A nanobody against the ChsH2 rubredoxin-like zinc ribbon domain-containing protein from Patulibacter

The site on this Patulibacter protein posed a problem of mixed chemistry. Its strands and loops combined leucine, isoleucine, alanine and proline with threonine, glutamine and exposed backbone, so a binder had to cover nonpolar surface without stranding polar groups. All structures and binding effects described here were model predictions, and experiments might show otherwise.

Target sequence: MSTPLRIPICDRCALALWPPRTLCPRCGGGAWREGDGSRGRAEQTTDLTGDGAPRLATVRLDAGPVVIARAPGVAAGDRVTLSLDAGALQADPDPGSHDRG

Starting nanobody sequence: QVQLQESGGGLVQPGGSLRLSCIASGRTDSIVLMGWFRQVPGKERTFVSGILLFYDPTYYVNSVKGRFTISRDRAKNTVYLQMNSLKPEDTAVYYCAALELYTFGFYWGQGTQVTVSS

A model of the two together, with the target as the first chain:
Amino acid sequence: MSTPLRIPICDRCALALWPPRTLCPRCGGGAWREGDGSRGRAEQTTDLTGDGAPRLATVRLDAGPVVIARAPGVAAGDRVTLSLDAGALQADPDPGSHDRG
Amino acid sequence: QVQLQESGGGLVQPGGSLRLSCIASGRTDSIVLMGWFRQVPGKERTFVSGILLFYDPTYYVNSVKGRFTISRDRAKNTVYLQMNSLKPEDTAVYYCAALELYTFGFYWGQGTQVTVSS
């Protein structure tokens, strides 16, 4: 079962990042709140050849960080929704993202 | 530049096991996935398994799921492929591969031969 991506945001300096870290790399703070990481835009994609091989994308989250996710059906430039599925990030195209044209 | 050095290939009987290793060196700070492809003569190189270095999810093609396990040693910039229950169909040259973030393209190792035969 997948869940929308939640990401840590530093309480001290508001840096959002993925994956989680103990100390904020920008300010050294150790306190984190949970923020929305479920929306972004795919920038680059690559297919790996083989039955069951993933399509991967870099996704720039609206919250700021770039993440790498499994991205079936995603083209570069698509708006995507990020979820955590069995320990891996997945990006799915937002409804209507391929209809803009 | 990224350099990849593979080891661990060889000849083994069906049902046997091998462990491949790949050490990455050079400018490795932008490598986001390491893994393995394989190639038989006359066919294109195909993905076998990979591990995403951000937070370690693993990926496998269907033909190796349950038999192969990818893992890494973060301290040594090394990725391993434990290959169990080997079949003649697994015979190939196995290439280590590293996906670079900015170009989203691959660096390749030299390849190591795995041969599974009676």
């Amino acid at each position: 079962m997948s869940t929308p991506l939640r990401i840590p945001i530093c309480d001290r300096c508001a840096l959002a990042l993925w994956p989680p870290r103990t100390l904020c790399p920008r300010c050294g703070g150790g306190a984190w709140r949970e923020g929305d990481g479920s929306r972004g835009r795919a920038e680059q994609t690559t297919d790996l050849t083989g039955d069951g091989a993933p399509r991967l994308a870099t996704v720039r989250l609206d919250a700021g960080p770039v993440v790498i996710a499994r991205a079936p059906g995603v083209a570069a430039g698509d708006r995507v929704t990020l979820s955590l599925d069995a320990g891996a990030l997945q990006a799915d195209p937002d409804p209507g993202s391929h209809d803009r044209g | 530049q990224v350099q990849l050095q593979e080891s661990g290939g060889g000849l083994v009987q069906p049902g046997g096991s091998l462990r491949l290793s790949c050490i990455a060196s050079g400018r490795t700070d932008s490598i986001v996935l390491m893994g393995w492809f394989r190639q038989v003569p006359g066919k294109e190189r195909t993905f076998v398994s990979g591990i995403l270095l951000f937070y370690d999810p693993t990926y496998y093609v269907n033909s190796v799921k349950g038999r192969f396990t990818i893992s890494r040693d973060r301290a040594k910039n090394t990725v391993y492929l434990q290959m169990n229950s080997l079949k003649p169909e697994d015979t190939a040259v196995y290439y280590c591969a590293a996906l670079e973030l900015y170009t989203f393209g691959f660096y390749w190792g030299q390849g190591t031969q795995v041969t599974v035969s009676s």

Residues were numbered sequentially along each chain, rather than by an antibody convention. Every mutation was made in the binder, and each step was compared with the parent, the best design up to that point.

1. Isoleucine was placed at CDR1 position 32, where valine had rested against target Ile68. Should this mutation be adopted, the target was predicted to be held far more weakly, so the starting design remained the parent. Ile32 still met target Ile68, and binder Tyr55 gained contact with target Trp18. The contacts did not explain the loss, although room for an extra carbon may have been limited.

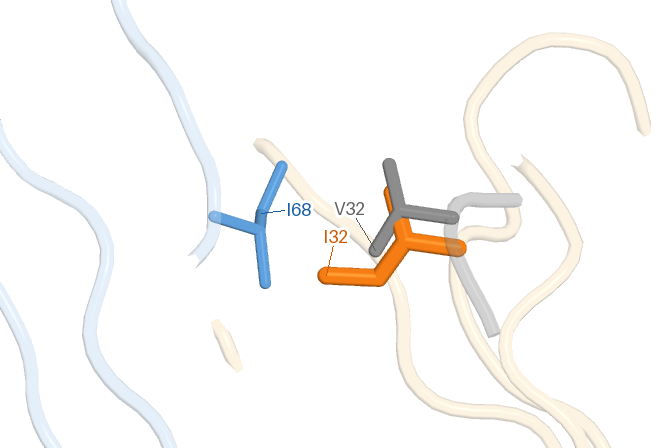
Isoleucine in place of Val32 beside target Ile68, with the old side chain gray, the new one orange and target residues blue, as in all close-ups. Each close-up shows one of several predicted models, with close polar atoms joined by dashes; the text counts only contacts that most of the models share.

2. Alanine in place of Val32 was combined with valine in place of CDR2 Pro57, which had lain against target Ala88. With both, the binder held the target more firmly in the model and became the parent. Ala32 only grazed target Ile68, and Val57 retained target Ala88. Binder Tyr55 now reached target Trp18 and Ile68, and binder Tyr59 reached target Leu56. CDR2 may have settled more closely, but neither mutation could be credited separately.

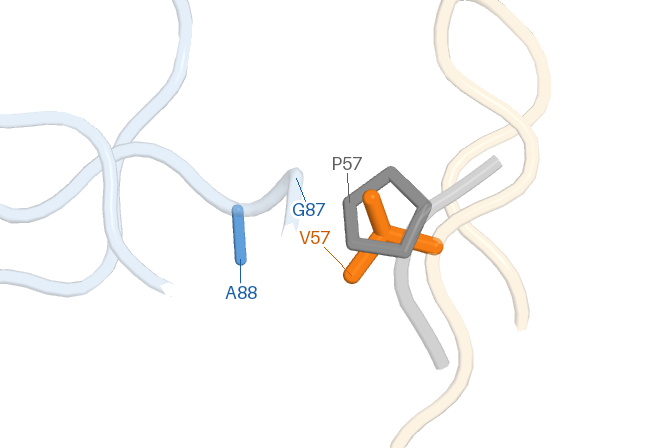
Valine in place of Pro57, with target Gly87 and Ala88.

3. Valine replaced Tyr55 and isoleucine replaced Tyr59, both in CDR2. Tyr55 had touched target Trp18, Pro19, Ile68 and Leu89 and hydrogen-bonded to the Ile68 backbone, while Tyr59 had covered target Pro54 and Leu56. The computed hold was essentially unchanged, and the parent was kept. Val55 retained only target Pro19, and Ile59 only target Pro54. Binder Arg45 gained a backbone hydrogen bond to target Thr49, perhaps offsetting the lost packing.

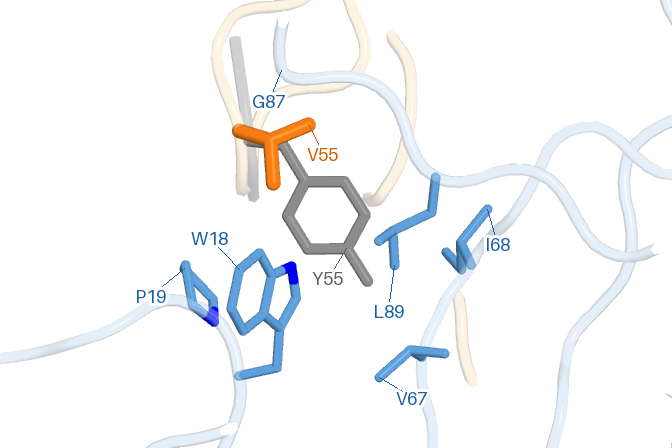
Valine in place of Tyr55, with target Trp18, Pro19, Ile68 and Leu89.

4. Isoleucine took the place of CDR1 Leu33, which had only brushed target Leu56. This binder was predicted to engage the target far less tightly than the parent did, and was discarded. Its contact was just as marginal. Branching nearer the backbone may have disturbed the nanobody's own packing.

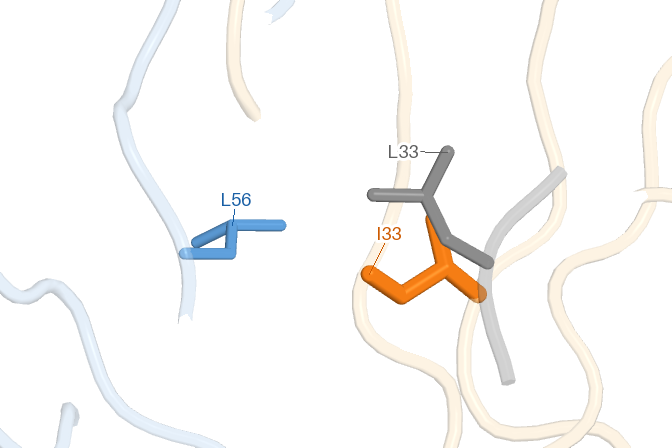
Isoleucine in place of Leu33, with target Leu56.

5. Tyrosine was substituted for CDR3 Phe104, whose ring had lain across target Gln44, Thr45, Thr46, Leu56, Ala57 and Thr58. With this mutation, the target was expected to be held much more weakly, and phenylalanine stayed. Tyr104 kept most of these neighbours and hydrogen-bonded to the target Leu56 backbone. However, binder Thr103 lost its backbone hydrogen bond to target Gln44, and binder Tyr59 left target Leu56. Accommodating the hydroxyl probably cost more than its bond returned.

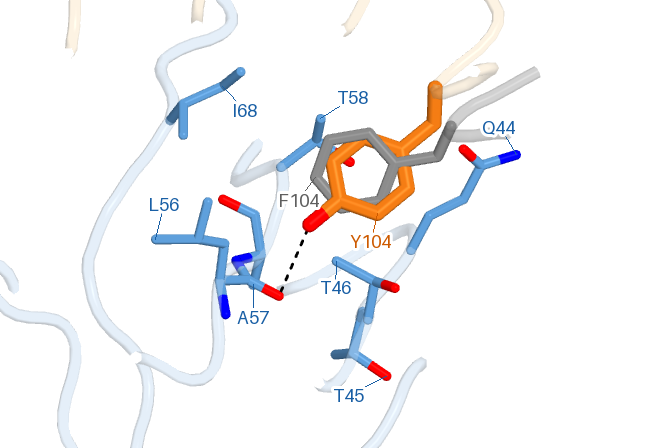
Tyrosine in place of Phe104, with target Gln44 to Thr46 and Leu56 to Thr58.

6. Histidine was introduced for CDR2 Leu52, which had lightly touched target Ile68. The modelled binder held the target far less firmly and was not carried forward. His52 touched just as lightly, while surrounding contacts shifted: binder Leu99 and Ala32 met target Ile68, and binder Tyr55 left it. A polar ring may have been a poor neighbour for this aliphatic surface.

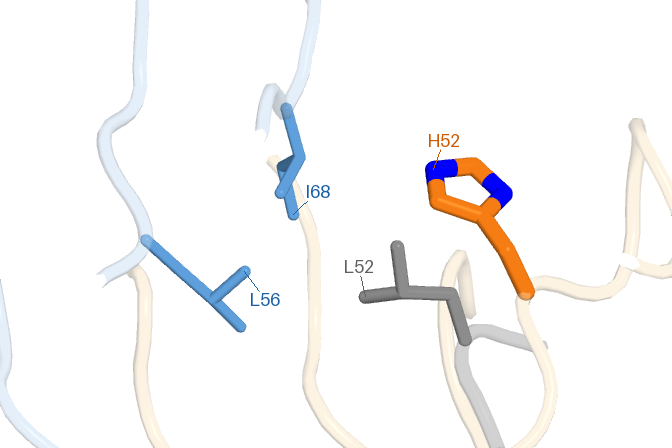
Histidine in place of Leu52, with target Leu56 and Ile68.

7. Glutamine replaced CDR2 Phe54, which had made only glancing contact with target Pro19. The predicted hold tightened, and this variant became the parent. Gln54 hydrogen-bonded to the backbone of target Val66 and Ile68, while binder Tyr55 bonded to the target Leu89 backbone and gave up packing against target Trp18 and Ile68. A flexible amide apparently suited the exposed backbone better than an underused ring.

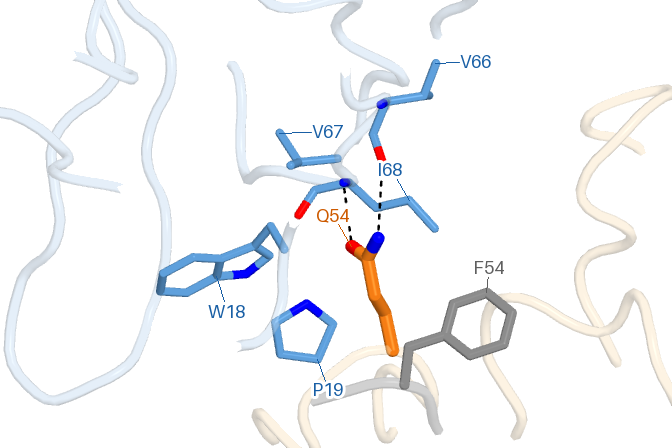
Glutamine in place of Phe54, with target Pro19, Val66 and Ile68.

8. Arginine in place of Leu52 was paired with phenylalanine in place of Tyr55. Leu52 had rested on target Ile68, and Tyr55 had bonded to the backbone of target Ile68 and Leu89 while touching Ala88 and Leu89. This binder was computed to engage the target far less tightly than the parent did, and was dropped. No reliable binding arrangement emerged. A charge beside target Ile68 was a plausible cause, but the mutations were not separated.

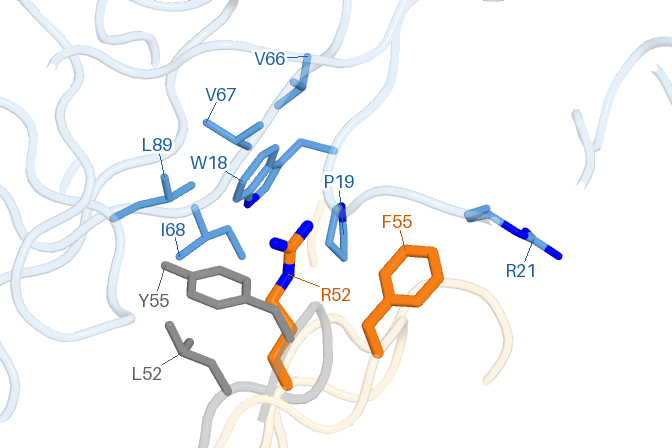
Phenylalanine in place of Tyr55 and arginine in place of Leu52, with target Trp18, Pro19, Ile68 and Leu89.

9. Aspartate replaced CDR3 Glu100, which had no persistent target contact. The target was predicted to be held about equally tightly, so glutamate was retained. Asp100 also stayed clear of the target, consistent with tolerance for a shorter acid. Binder Gln54 lost its hydrogen bonds and binder Tyr55 traded one for packing, suggesting that these CDR2 contacts were fluid.

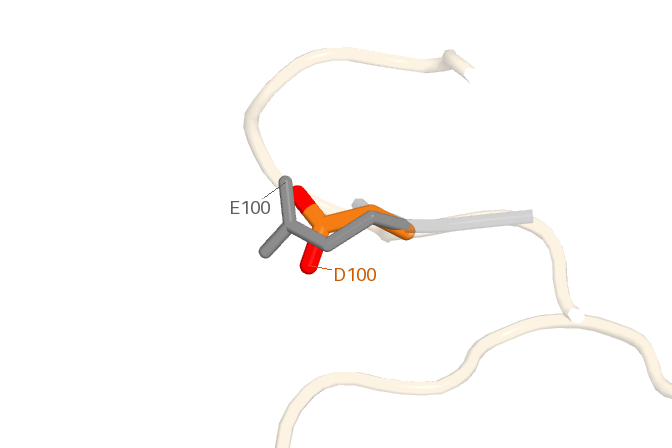
Aspartate in place of Glu100, with no target residue near enough to be drawn.

10. Tryptophan in place of Tyr55 accompanied asparagine in place of CDR3 Leu99. Tyr55 had spanned target Ile68, Ala88 and Leu89, and Leu99 had met target Thr46. With both mutations, the binder held the target much less firmly in the prediction, and the parent stood. The complex could not be modelled with confidence. Added bulk at 55, lost nonpolar packing at 99, or both might have been responsible.

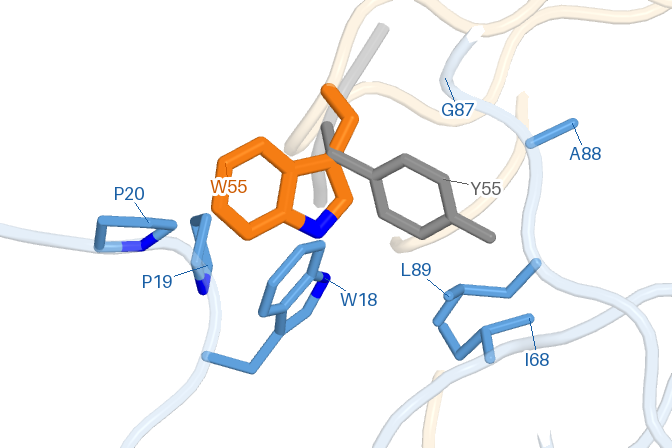
Tryptophan in place of Tyr55, overlaid on the parent's pose, with target Trp18, Pro19, Ile68, Ala88 and Leu89.

11. Asparagine alone replaced Tyr55, the partner of target Ile68, Ala88 and Leu89. The computed hold loosened, and the mutation was not kept. Asn55 merely skimmed target Trp18 and Gly87, apparently giving up the tyrosine's interactions without compensation.

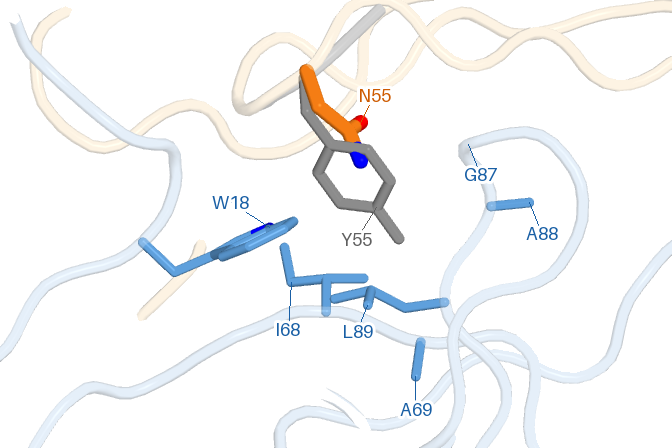
Asparagine in place of Tyr55, with target Trp18, Ile68, Gly87, Ala88 and Leu89.

12. Threonine was substituted for Val57, which had sat against target Ala88. This binder was expected to engage the target less tightly than the parent did, and was set aside. Thr57 scarcely reached target Gly87 and Ala88, while binder Gln54 lost its hydrogen bonds and binder Tyr55 its bond to target Leu89. Since the side chains were similar in shape, exchanging a methyl for a hydroxyl probably weakened a nonpolar contact.

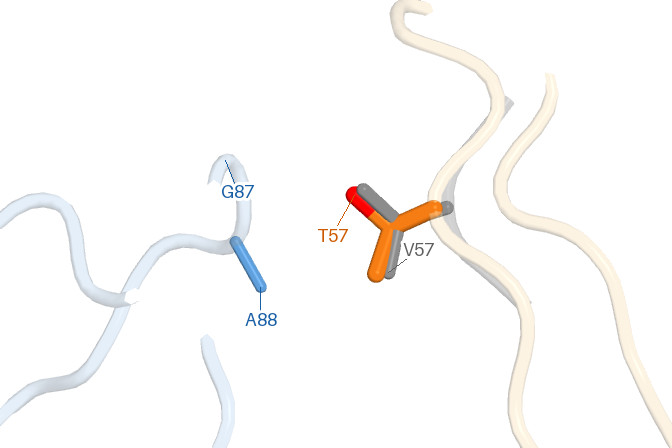
Threonine in place of Val57, with target Gly87 and Ala88.

13. Aspartate in place of Tyr55 was combined with arginine in place of Tyr59. The former tyrosine had engaged target Ile68, Ala88 and Leu89, and the latter target Pro54 and Leu56. With this pair, the target was predicted to be held more weakly, and the parent was retained. Asp55 only brushed target Trp18, and Arg59 kept target Pro54 but lost Leu56. Either loss of packing could have contributed.

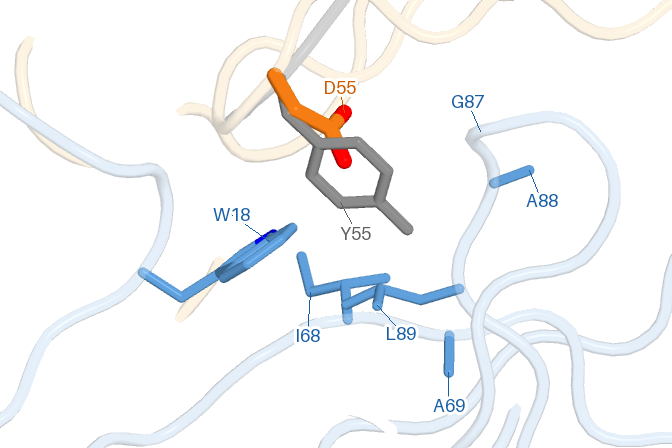
Aspartate in place of Tyr55, with target Trp18, Ile68, Ala88 and Leu89.

14. Aspartate alone took the place of Tyr55, again removing the side chain beside target Ile68, Ala88 and Leu89. The modelled binder held the target more firmly and became the parent. Asp55 lay against target Pro19, while binder Gln54 gained packing on target Ile68 and lost its bond to target Val66. These contacts did not explain why aspartate outperformed tyrosine when asparagine had not. The comparison did implicate Arg59 in the result of step 13.

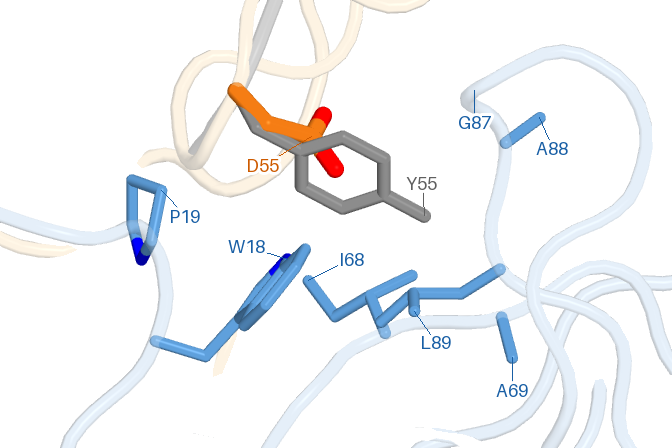
Aspartate in place of Tyr55, with target Trp18, Pro19, Ile68 and Leu89.

15. Tryptophan replaced Gln54, which had touched target Ile68 and bonded to its backbone, and tyrosine replaced Phe104, which had covered target Gln44 to Thr46 and Leu56 to Thr58. The predicted hold loosened greatly, and neither mutation was kept. Trp54 met target Pro19, Val67, Ile68 and Leu89 but lacked the hydrogen bond, and Tyr104 retained only target Gln44. Step 5 suggested that Tyr104 could suffice for the loss, leaving the tryptophan's effect uncertain.

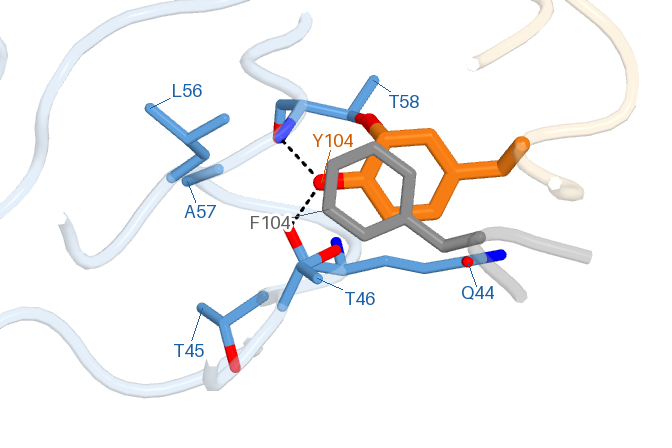
Tyrosine in place of Phe104, with target Gln44 to Thr46 and Leu56 to Thr58.

16. Glutamine in place of Val57, the neighbour of target Ala88, was paired with threonine in place of Leu99, which had grazed target Thr46 and Leu56. This binder was computed to engage the target far less tightly than the parent did, and was discarded. Gln57 still met target Ala88, Thr99 made no lasting contact, and binder Tyr102 lost its backbone hydrogen bond to target Gln44. Added polarity at either position may have contributed.

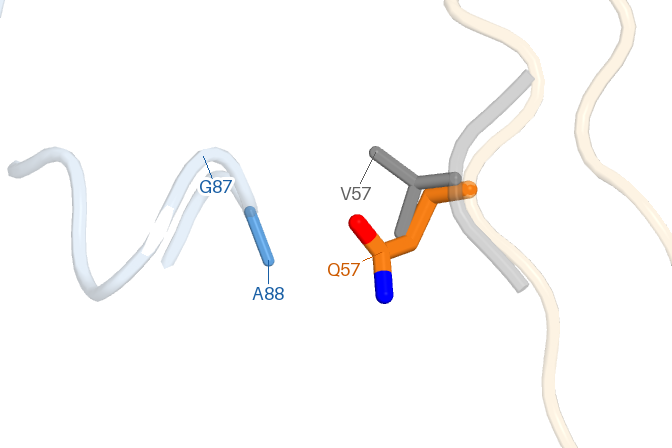
Glutamine in place of Val57, with target Gly87 and Ala88.

The best design was that of step 14, carrying Ala32, Gln54, Asp55 and Val57. It was predicted to bind far more tightly than the starting nanobody, with a confidently modelled interface.

Final nanobody sequence: QVQLQESGGGLVQPGGSLRLSCIASGRTDSIALMGWFRQVPGKERTFVSGILLQDDVTYYVNSVKGRFTISRDRAKNTVYLQMNSLKPEDTAVYYCAALELYTFGFYWGQGTQVTVSS

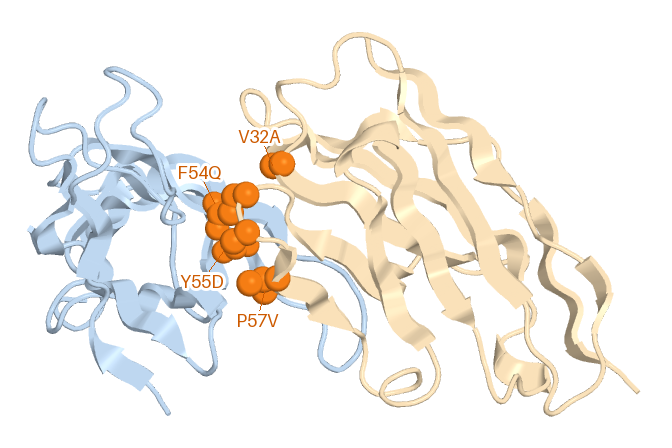
The whole final complex, with the target pale blue, the binder pale orange and side chains that differ from the start as orange spheres.

The predictions favored an interface shared by CDR3, CDR2 and the framework. In CDR3, Phe104 supplied a nonpolar ring across the target strands at Gln44 to Thr46 and Leu56 to Thr58, supported by Phe106 on target Leu48 and a backbone bond from Tyr102 to target Gln44. In the framework, Phe47 and Val61 covered the target loop from Leu48 to Pro54, with hydrogen bonds from Phe47 to target Thr49 and from Asn62 to target Asp51, although these positions were never varied.

In CDR2, the predictions favored leucine at 52 beside target Ile68, an amide at 54 for that residue's backbone, aspartate at 55 near target Pro19, a small nonpolar side chain at 57 against target Ala88, and tyrosine at 59 over target Pro54 and Leu56. They argued against a hydroxyl on the ring at 104, isoleucine at 32 or 33, histidine at 52, asparagine at 55, threonine at 57 and arginine at 59. Polar residues at 99 also appeared unfavorable, though they were tested only alongside other mutations.